A nanobody against a bacterial P-II nitrogen regulator

The target was a P-II family nitrogen regulator from bacteria: MKEIRAYVQPFVLGRLVQSLMEIPGFPGMSVLDCDGFGRVLVDSGQSFDPFISKKRIEIIVEDDMVDQVVGIIVSRAHTGRPGDGRIFLFDVLESISIRTGERHSGG

The starting design was a 116-residue nanobody: EVQLVESGGGQVETGGSLRLSCQASGSWSSVDGVAWFRQRPGKEREFVATIHREIDFTTYGSSVKGRFTISRDNAKSTVYLQMNSLKPEDTAVYYCYALLEEGTSWGQGTQVTVSS

The two are predicted to dock like this:
Amino acid sequence: MKEIRAYVQPFVLGRLVQSLMEIPGFPGMSVLDCDGFGRVLVDSGQSFDPFISKKRIEIIVEDDMVDQVVGIIVSRAHTGRPGDGRIFLFDVLESISIRTGERHSGG
Amino acid sequence: EVQLVESGGGQVETGGSLRLSCQASGSWSSVDGVAWFRQRPGKEREFVATIHREIDFTTYGSSVKGRFTISRDNAKSTVYLQMNSLKPEDTAVYYCYALLEEGTSWGQGTQVTVSS
């Protein structure tokens, strides 16, 4: 079980969500507004605000769905310009239902 | 509107190879990416592979990684699936799937049968 964490430009979010929701068995996602700050996010000589708006997407999936989801994120979020964002993959050690206390091992 | 036509399906023995093609009619430039899915008897459709239209980025389902290779020829508006070391478990209807600027498109499918 993995967490897919992606930082994408806000304008691609709509079409990305539409494509992800069409995947059979897609578990859903969380979306957060965030402002990023980094070396590649600051345009020299013209920028007065170094923060760049992104959407942070969090998706928890079984290992066998990871590559399908990553493929869709890249296909939908790619523009070829700086600032397209990045995907991180994390191992999930355990999932715990708040309602029931049931535990599911990530590995 | 983009329409997808799969070809190259057929019967092959275990250990054999097949090459599937997915040709798009309509505007190739409106395609963001192409994927292959398959539906095995009695199962739901499962992911096989994706390819981005412009960059060299591909992903593969775990059951086919190392045996299948997805590729494209943008001049022909075509995506290929090279399937090597075929197993009876690869028997399925294979579907081409396109992510478009607006919406998605599915092909009609091509049957692949791998005999033991």
């Amino acid at each position: 079980m993995k967490e897919i964490r992606a930082y994408v430009q806000p304008f691609v979010l709509g079409r990305l969500v539409q494509s992800l929701m069409e995947i059979p068995g897609f578990p859903g996602m969380s979306v957060l507004d965030c402002d990023g700050f980094g070396r590649v996010l600051v345009d020299s000589g013209q920028s007065f605000d170094p923060f760049i708006s992104k959407k942070r997407i969090e998706i928890i999936v079984e290992d066998d769905m990871v590559d399908q989801v990553v493929g869709i994120i890249v296909s939908r979020a790619h523009t070829g310009r700086p600032g397209d964002g990045r995907i991180f993959l994390f191992d999930v050690l355990e999932s715990i239902s708040i309602r029931t206390g049931e535990r599911h091992s990530g590995g | 509107e983009v329409q997808l036509v799969e070809s190259g399906g057929g019967q092959v023995e275990t250990g054999g190879s097949l090459r599937l093609s997915c040709q798009a009619s309509g505007s190739w430039s409106s395609v963001d990416g192409v994927a292959w899915f398959r539906q095995r008897p009695g199962k739901e459709r499962e992911f096989v592979a994706t390819i981005h239209r412009e960059i060299d980025f591909t992903t593969y389902g775990s059951s086919v990684k190392g045996r299948f290779t997805i590729s494209r020829d943008n001049a022909k508006s075509t995506v290929y699936l090279q399937m090597n070391s075929l197993k009876p478990e690869d028997t399925a209807v294979y579907y081409c799937y396109a992510l478009l600027e607006e919406g998605t498109s599915w092909g009609q499918g091509t049957q692949v049968t791998v005999s033991s």

Nothing was measured in a lab: both the structures and the effect of each substitution are computed predictions. Residues are numbered sequentially along each chain, not by an antibody scheme.

The nanobody sat mainly along the target helix that carries D67 through R76. Its framework residues F37 and F47 met target Q68, while T59 hydrogen-bonded to the backbone of target D67 and K65 paired with that residue's charge. In CDR2, H52, I55 and F57 together covered target V70, V74 and the loop residue H78. CDR1's D32 formed a salt bridge with target R76. From CDR3, L99 leaned on target I72 and R76, and the backbones of L100 and G103 hydrogen-bonded to the same arginine.

Each round made one substitution in the parent, the best design up to that point.

Round 1. For F57V, in CDR2, the predicted binding verdict was strongly unfavorable. The phenylalanine had rested against target V70 and V74, and with valine the nanobody could not be placed reliably. Valine is hydrophobic too, so the loss probably reflected the size and shape of the missing ring.

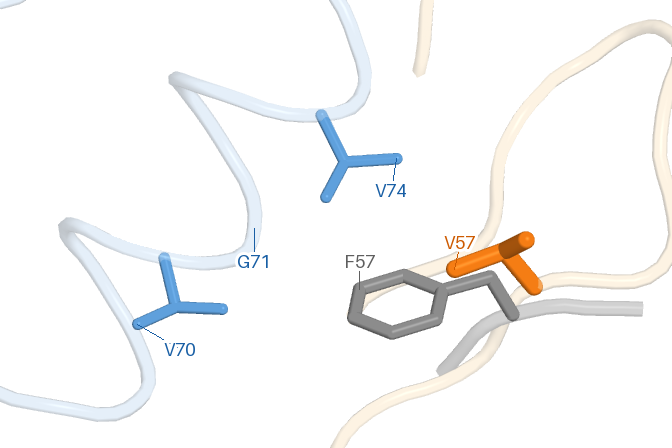
F57V beside target V70, G71 and V74, with the old side chain in gray, the new one in orange and the target's residues in blue. Throughout, dashed lines are the polar contacts of just the one model drawn; some don't hold up in repeat predictions, and the text doesn't count them.

Round 2. L100Y, in CDR3, was predicted to leave the nanobody binding more tightly. Leucine and tyrosine made the same backbone hydrogen bond to target R76, so the contacts did not explain the gain. The Y100 design became the parent.

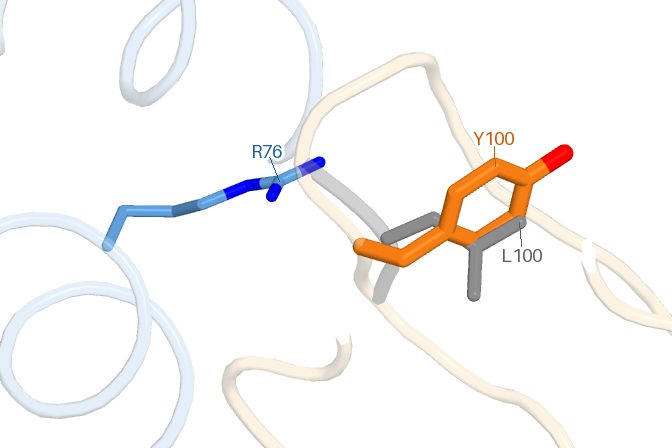
L100Y shown with target R76.

Round 3. Grafting I55S onto the parent greatly loosened its predicted grip. This CDR2 isoleucine had lain against target H78, and the serine variant had no dependable binding position. A small hydroxyl side chain probably could not replace the nonpolar surface that had covered the histidine ring.

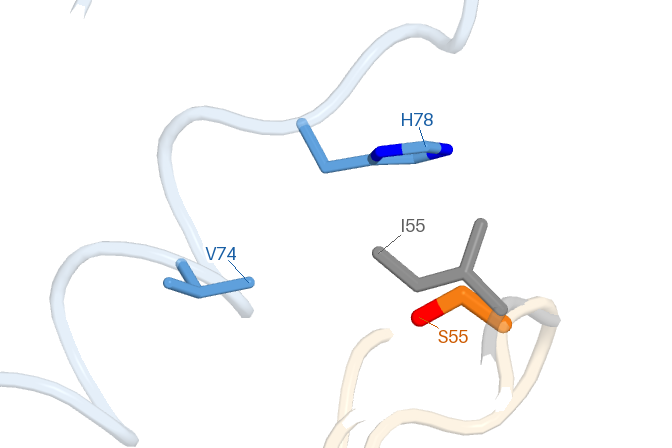
I55S next to target V74 and H78.

Round 4. Relative to the parent, I55R sharply weakened the modelled association. Again no trustworthy complex emerged, so there were no new contacts to inspect. With both a small polar residue and a long charged one faring badly, the spot beside target H78 appeared to prefer a compact hydrophobic group. I55 stayed.

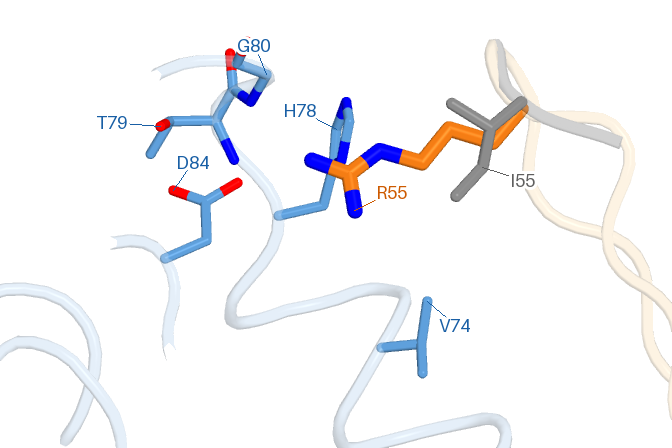
I55R laid onto the earlier design's pose, with target V74, H78, T79, G80 and D84.

Round 5. What F57L produced was much weaker predicted binding. Leucine reaches farther than valine, yet this variant also lacked a reliable placement. A branched aliphatic group was apparently a poor stand-in for the flat phenyl ring on target V70 and V74.

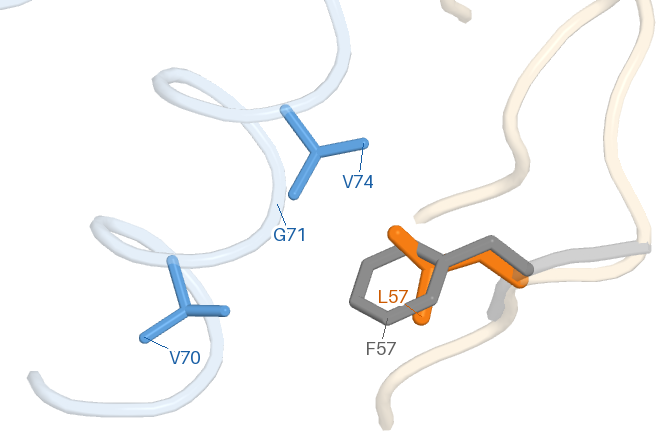
F57L near target V70, G71 and V74.

Round 6. Looking at D32E, in CDR1, the computed verdict was neutral. Like aspartate, glutamate touched target S75 and formed a salt bridge with R76, and its longer chain also reached target R15. Keeping the negative charge may have been enough, since the added bridge brought no clear benefit. The parent kept D32.

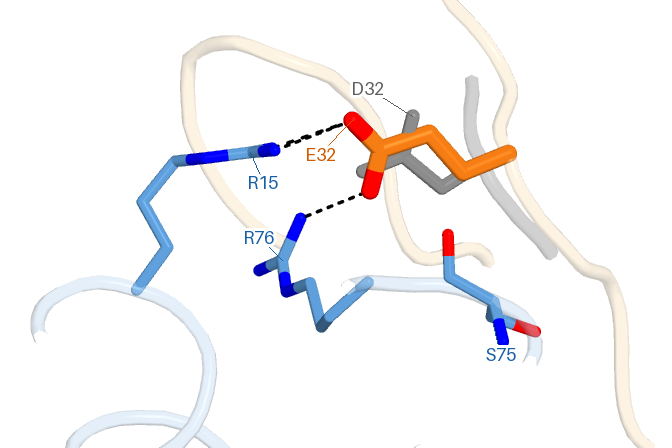
D32E with target R15, S75 and R76.

Round 7. L99M, in CDR3, was expected to leave the nanobody holding the target more tightly. Methionine kept leucine's contacts with target I72 and R76 and added S19 and S75. Elsewhere, the nanobody's T104 came to rest against target E22. A longer, unbranched, nonpolar chain plausibly settled more fully among these helical residues. This design, carrying M99 and Y100, became the parent.

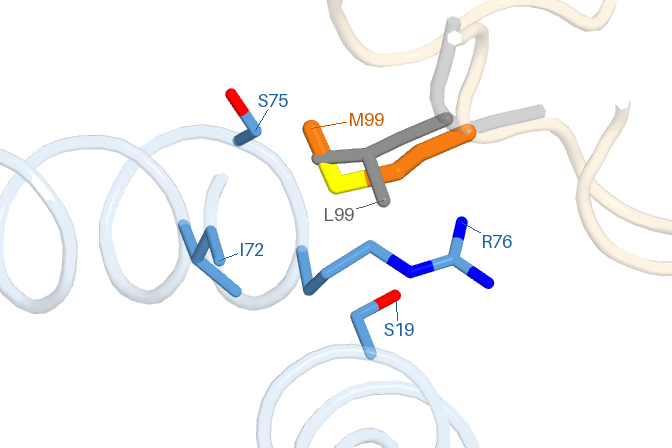
L99M among target S19, I72, S75 and R76.

Round 8. Putting H52N into the parent's CDR2 left its predicted grip about the same. Histidine had sat against target V74 and H78, whereas the smaller asparagine only grazed those residues and S75. Close contact from this side chain therefore seemed dispensable, though with no gain the parent kept H52.

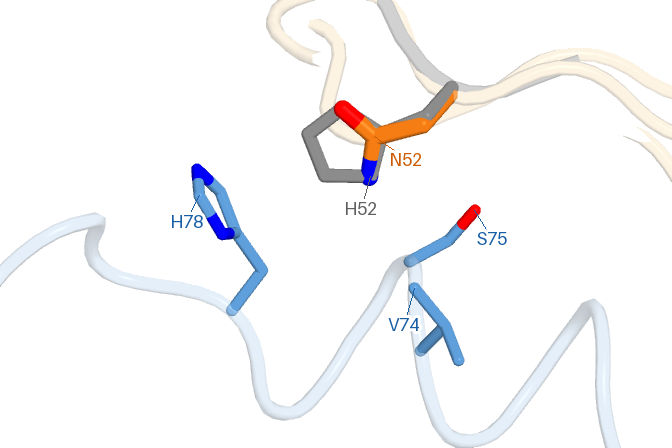
H52N beside target V74, S75 and H78.

Round 9. Compared with the parent, D32L weakened the predicted association. The salt bridge to target R76 disappeared, leaving leucine in only faint contact with R15, S75 and R76, and the nanobody's T104 no longer lay against target E22. Given that glutamate had been tolerated, the likely cause was losing a negative charge next to the arginines.

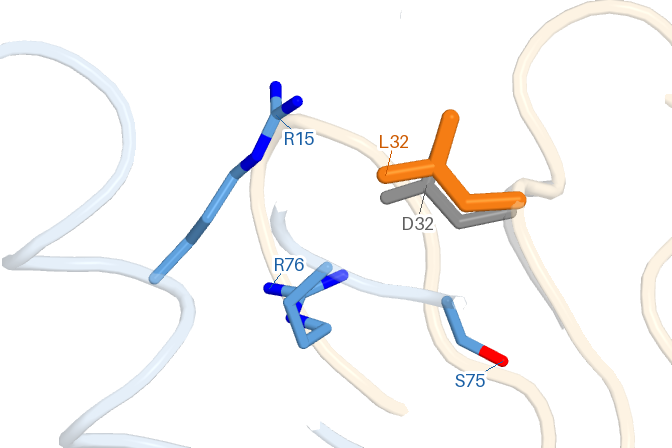
D32L with target R15, S75 and R76.

Round 10. What H52Q gave, in the model, was essentially unaltered binding. Glutamine kept the contacts with target V74 and H78 and added S75. The nanobody's D32 also settled against target R76, and its E54 against H78. As in round 6, extra contacts did not amount to a better design, and H52 remained.

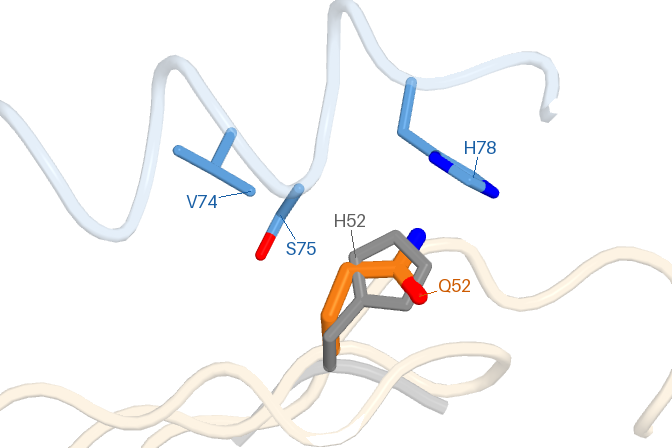
H52Q beside target V74, S75 and H78.

Round 11. For G33D, in CDR1, the predicted verdict was heavily unfavorable. Glycine had just brushed target S75, and the aspartate variant could not be docked with any certainty. There may have been too little room for a side chain so near the helix, or the loop may have needed glycine's backbone freedom.

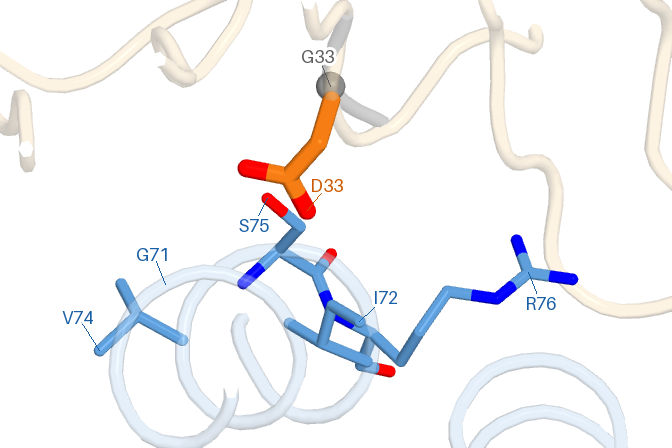
G33D laid onto the earlier design's pose, with target G71, I72, V74, S75 and R76.

Round 12. F57W probably left the nanobody binding far less tightly, according to the prediction. Tryptophan still met target V70 and V74, just as phenylalanine had, so the contacts alone did not account for the drop. Being aromatic was evidently not enough, and the larger ring system may have fitted the patch poorly.

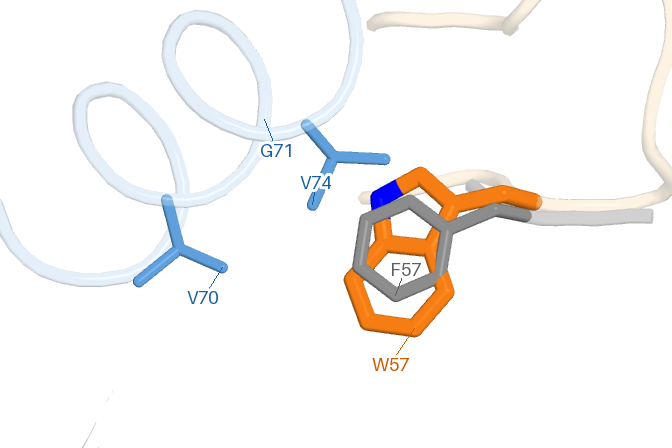
F57W near target V70, G71 and V74.

Round 13. Grafting M99I onto the parent loosened its modelled grip considerably. Of methionine's partners on the target, isoleucine kept only R76, losing S19, I72 and S75. It is just as nonpolar but shorter, and it branches right beside the backbone, which probably kept it from reaching across the site.

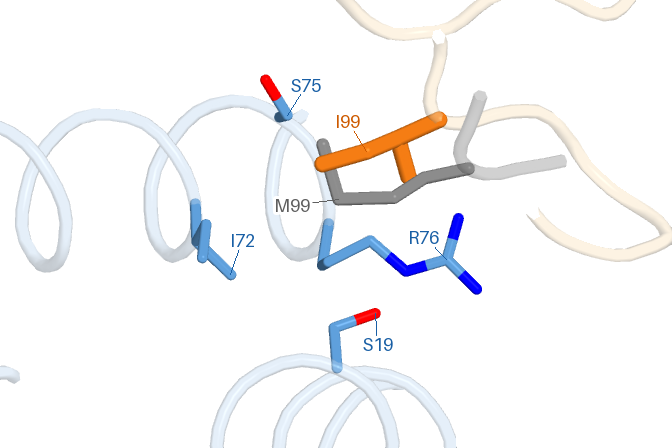
M99I among target S19, I72, S75 and R76.

Round 14. Relative to the parent, D32P greatly weakened the computed association. Proline made no salt bridge with target R76 and only skimmed S75. Other nanobody contacts went too: H52 with target V74, M99 with S19, and T104 with E22. Beyond removing the charge, proline's rigid ring may have reshaped CDR1, which would explain why it fared worse than leucine.

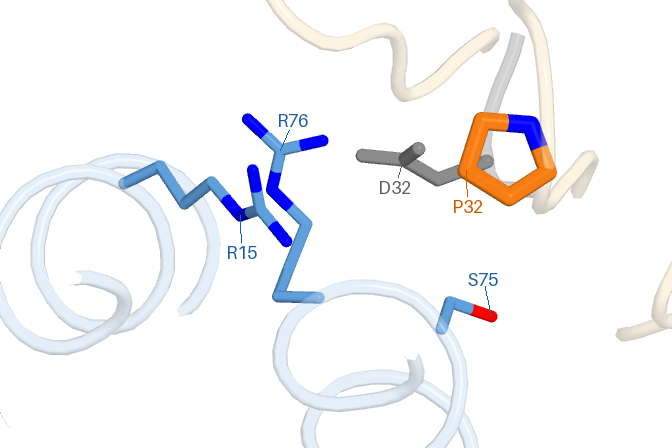
D32P with target R15, S75 and R76.

Round 15. What G33L produced was far weaker predicted binding. Leucine pressed on target G71 and S75, where glycine had only lightly met S75. Meanwhile the nanobody's H52 lost target V74, M99 lost S19, and Y97 lost a hydrogen bond to E22. Added bulk seemed to shift the surrounding interface, in keeping with the aspartate result.

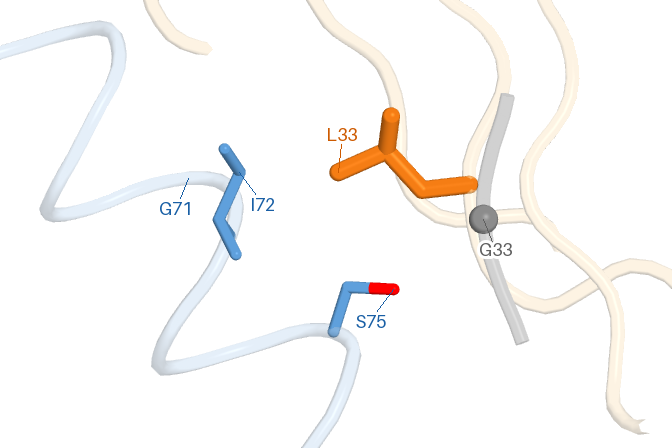
G33L next to target G71, I72 and S75.

Round 16. Looking at M99N, the modelled verdict was strongly unfavorable. Asparagine hydrogen-bonded to target S19 and S75 and stayed against R76, and the backbone of the nanobody's G33 gained a hydrogen bond to S75. The contact with target I72 was gone, however. The new polar bonds apparently could not make up for methionine's nonpolar reach.

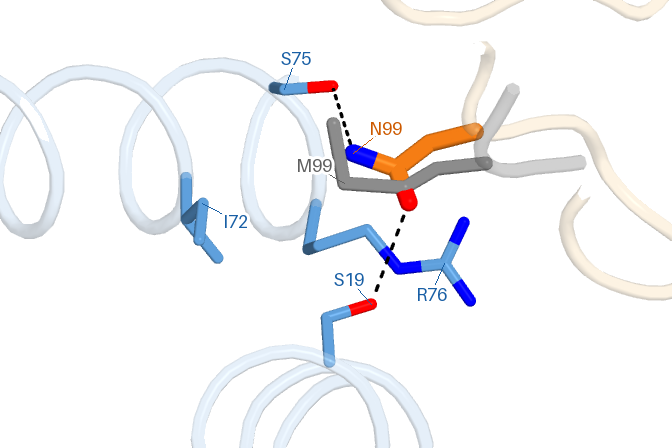
M99N among target S19, I72, S75 and R76.

Round 17. F57I was predicted to leave the nanobody bound much more loosely. Isoleucine touched target V74 but no longer V70. With valine, leucine and tryptophan also far behind, this patch seemed to call for phenylalanine's particular shape rather than hydrophobicity in general.

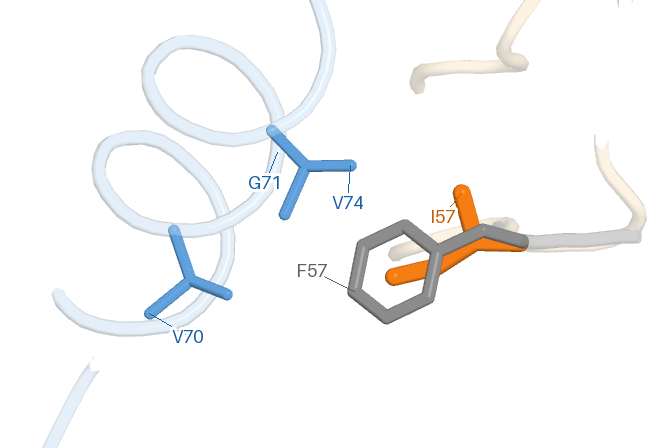
F57I near target V70, G71 and V74.

Round 18. Introducing M99T into the parent badly loosened its predicted grip. Threonine, short and branched like isoleucine, likewise retained only target R76. The nanobody's T104 also lost both its hydrogen bond and its close contact with target E22, suggesting that position 99 helped seat the rest of CDR3.

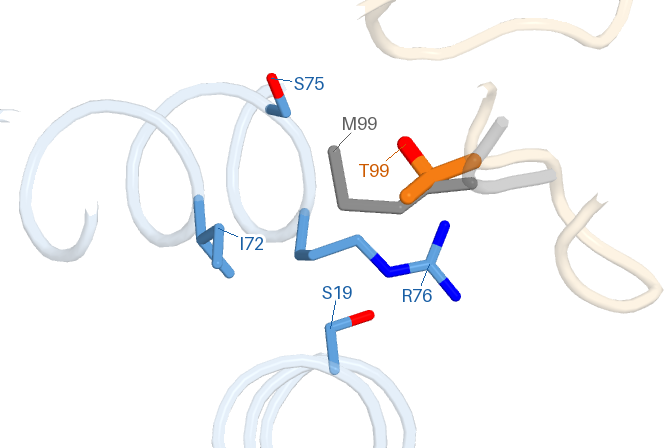
M99T among target S19, I72, S75 and R76.

Round 19. Against the parent, M99E severely weakened the predicted association. Methionine's contacts with target S19, I72, S75 and R76 gave way to a complex too uncertain to interpret. Glutamate has similar length and might have paired with R76, but burying a charge beside I72 was probably too costly. M99 stayed.

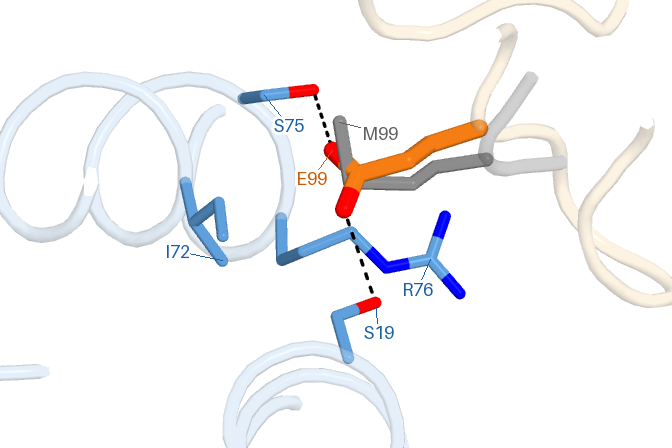
M99E among target S19, I72, S75 and R76.

The best design overall was the one from round 7, carrying L99M and L100Y: EVQLVESGGGQVETGGSLRLSCQASGSWSSVDGVAWFRQRPGKEREFVATIHREIDFTTYGSSVKGRFTISRDNAKSTVYLQMNSLKPEDTAVYYCYAMYEEGTSWGQGTQVTVSS

It was predicted to bind far better than the starting design, although confidence in its modelled interface was only moderate.

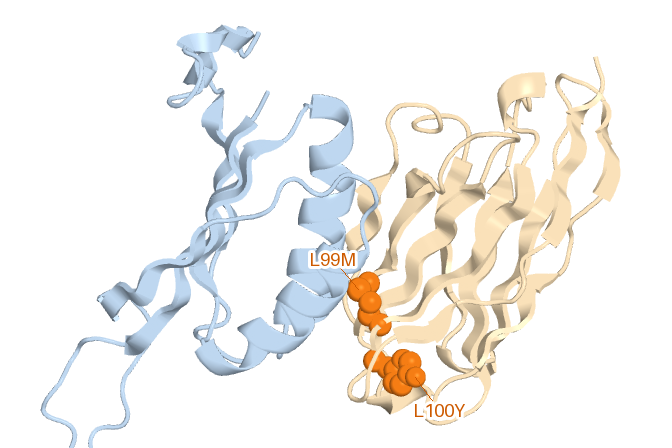
The whole final complex, with the target in pale blue, the nanobody in pale orange and the side chains that differ from the start as orange spheres.

On this target, the predictions favored a close nonpolar fit supported by a few polar anchors. They preferred phenylalanine at nanobody position 57, over target V70 and V74, and a compact hydrophobe such as isoleucine at 55, against H78. Position 99 did best with methionine, long, flexible and uncharged, spanning target S19, I72, S75 and R76. Tyrosine beat leucine at 100 for reasons the contacts did not reveal. Position 32 favored either acidic residue facing target R76, position 33 favored glycine, and position 52 accepted histidine, asparagine or glutamine.

The final model also placed nanobody F47 against target D67 and Q68, T59 and K65 on D67, T50 on G71, and Y97 and T104 on E22, though none of these was varied. The predictions argued against smaller or bulkier replacements at 57, polar or charged ones at 55, short or charged ones at 99, losing the acid at 32, and adding a side chain at 33. They gave little reward for extra contacts that came at the expense of the existing fit.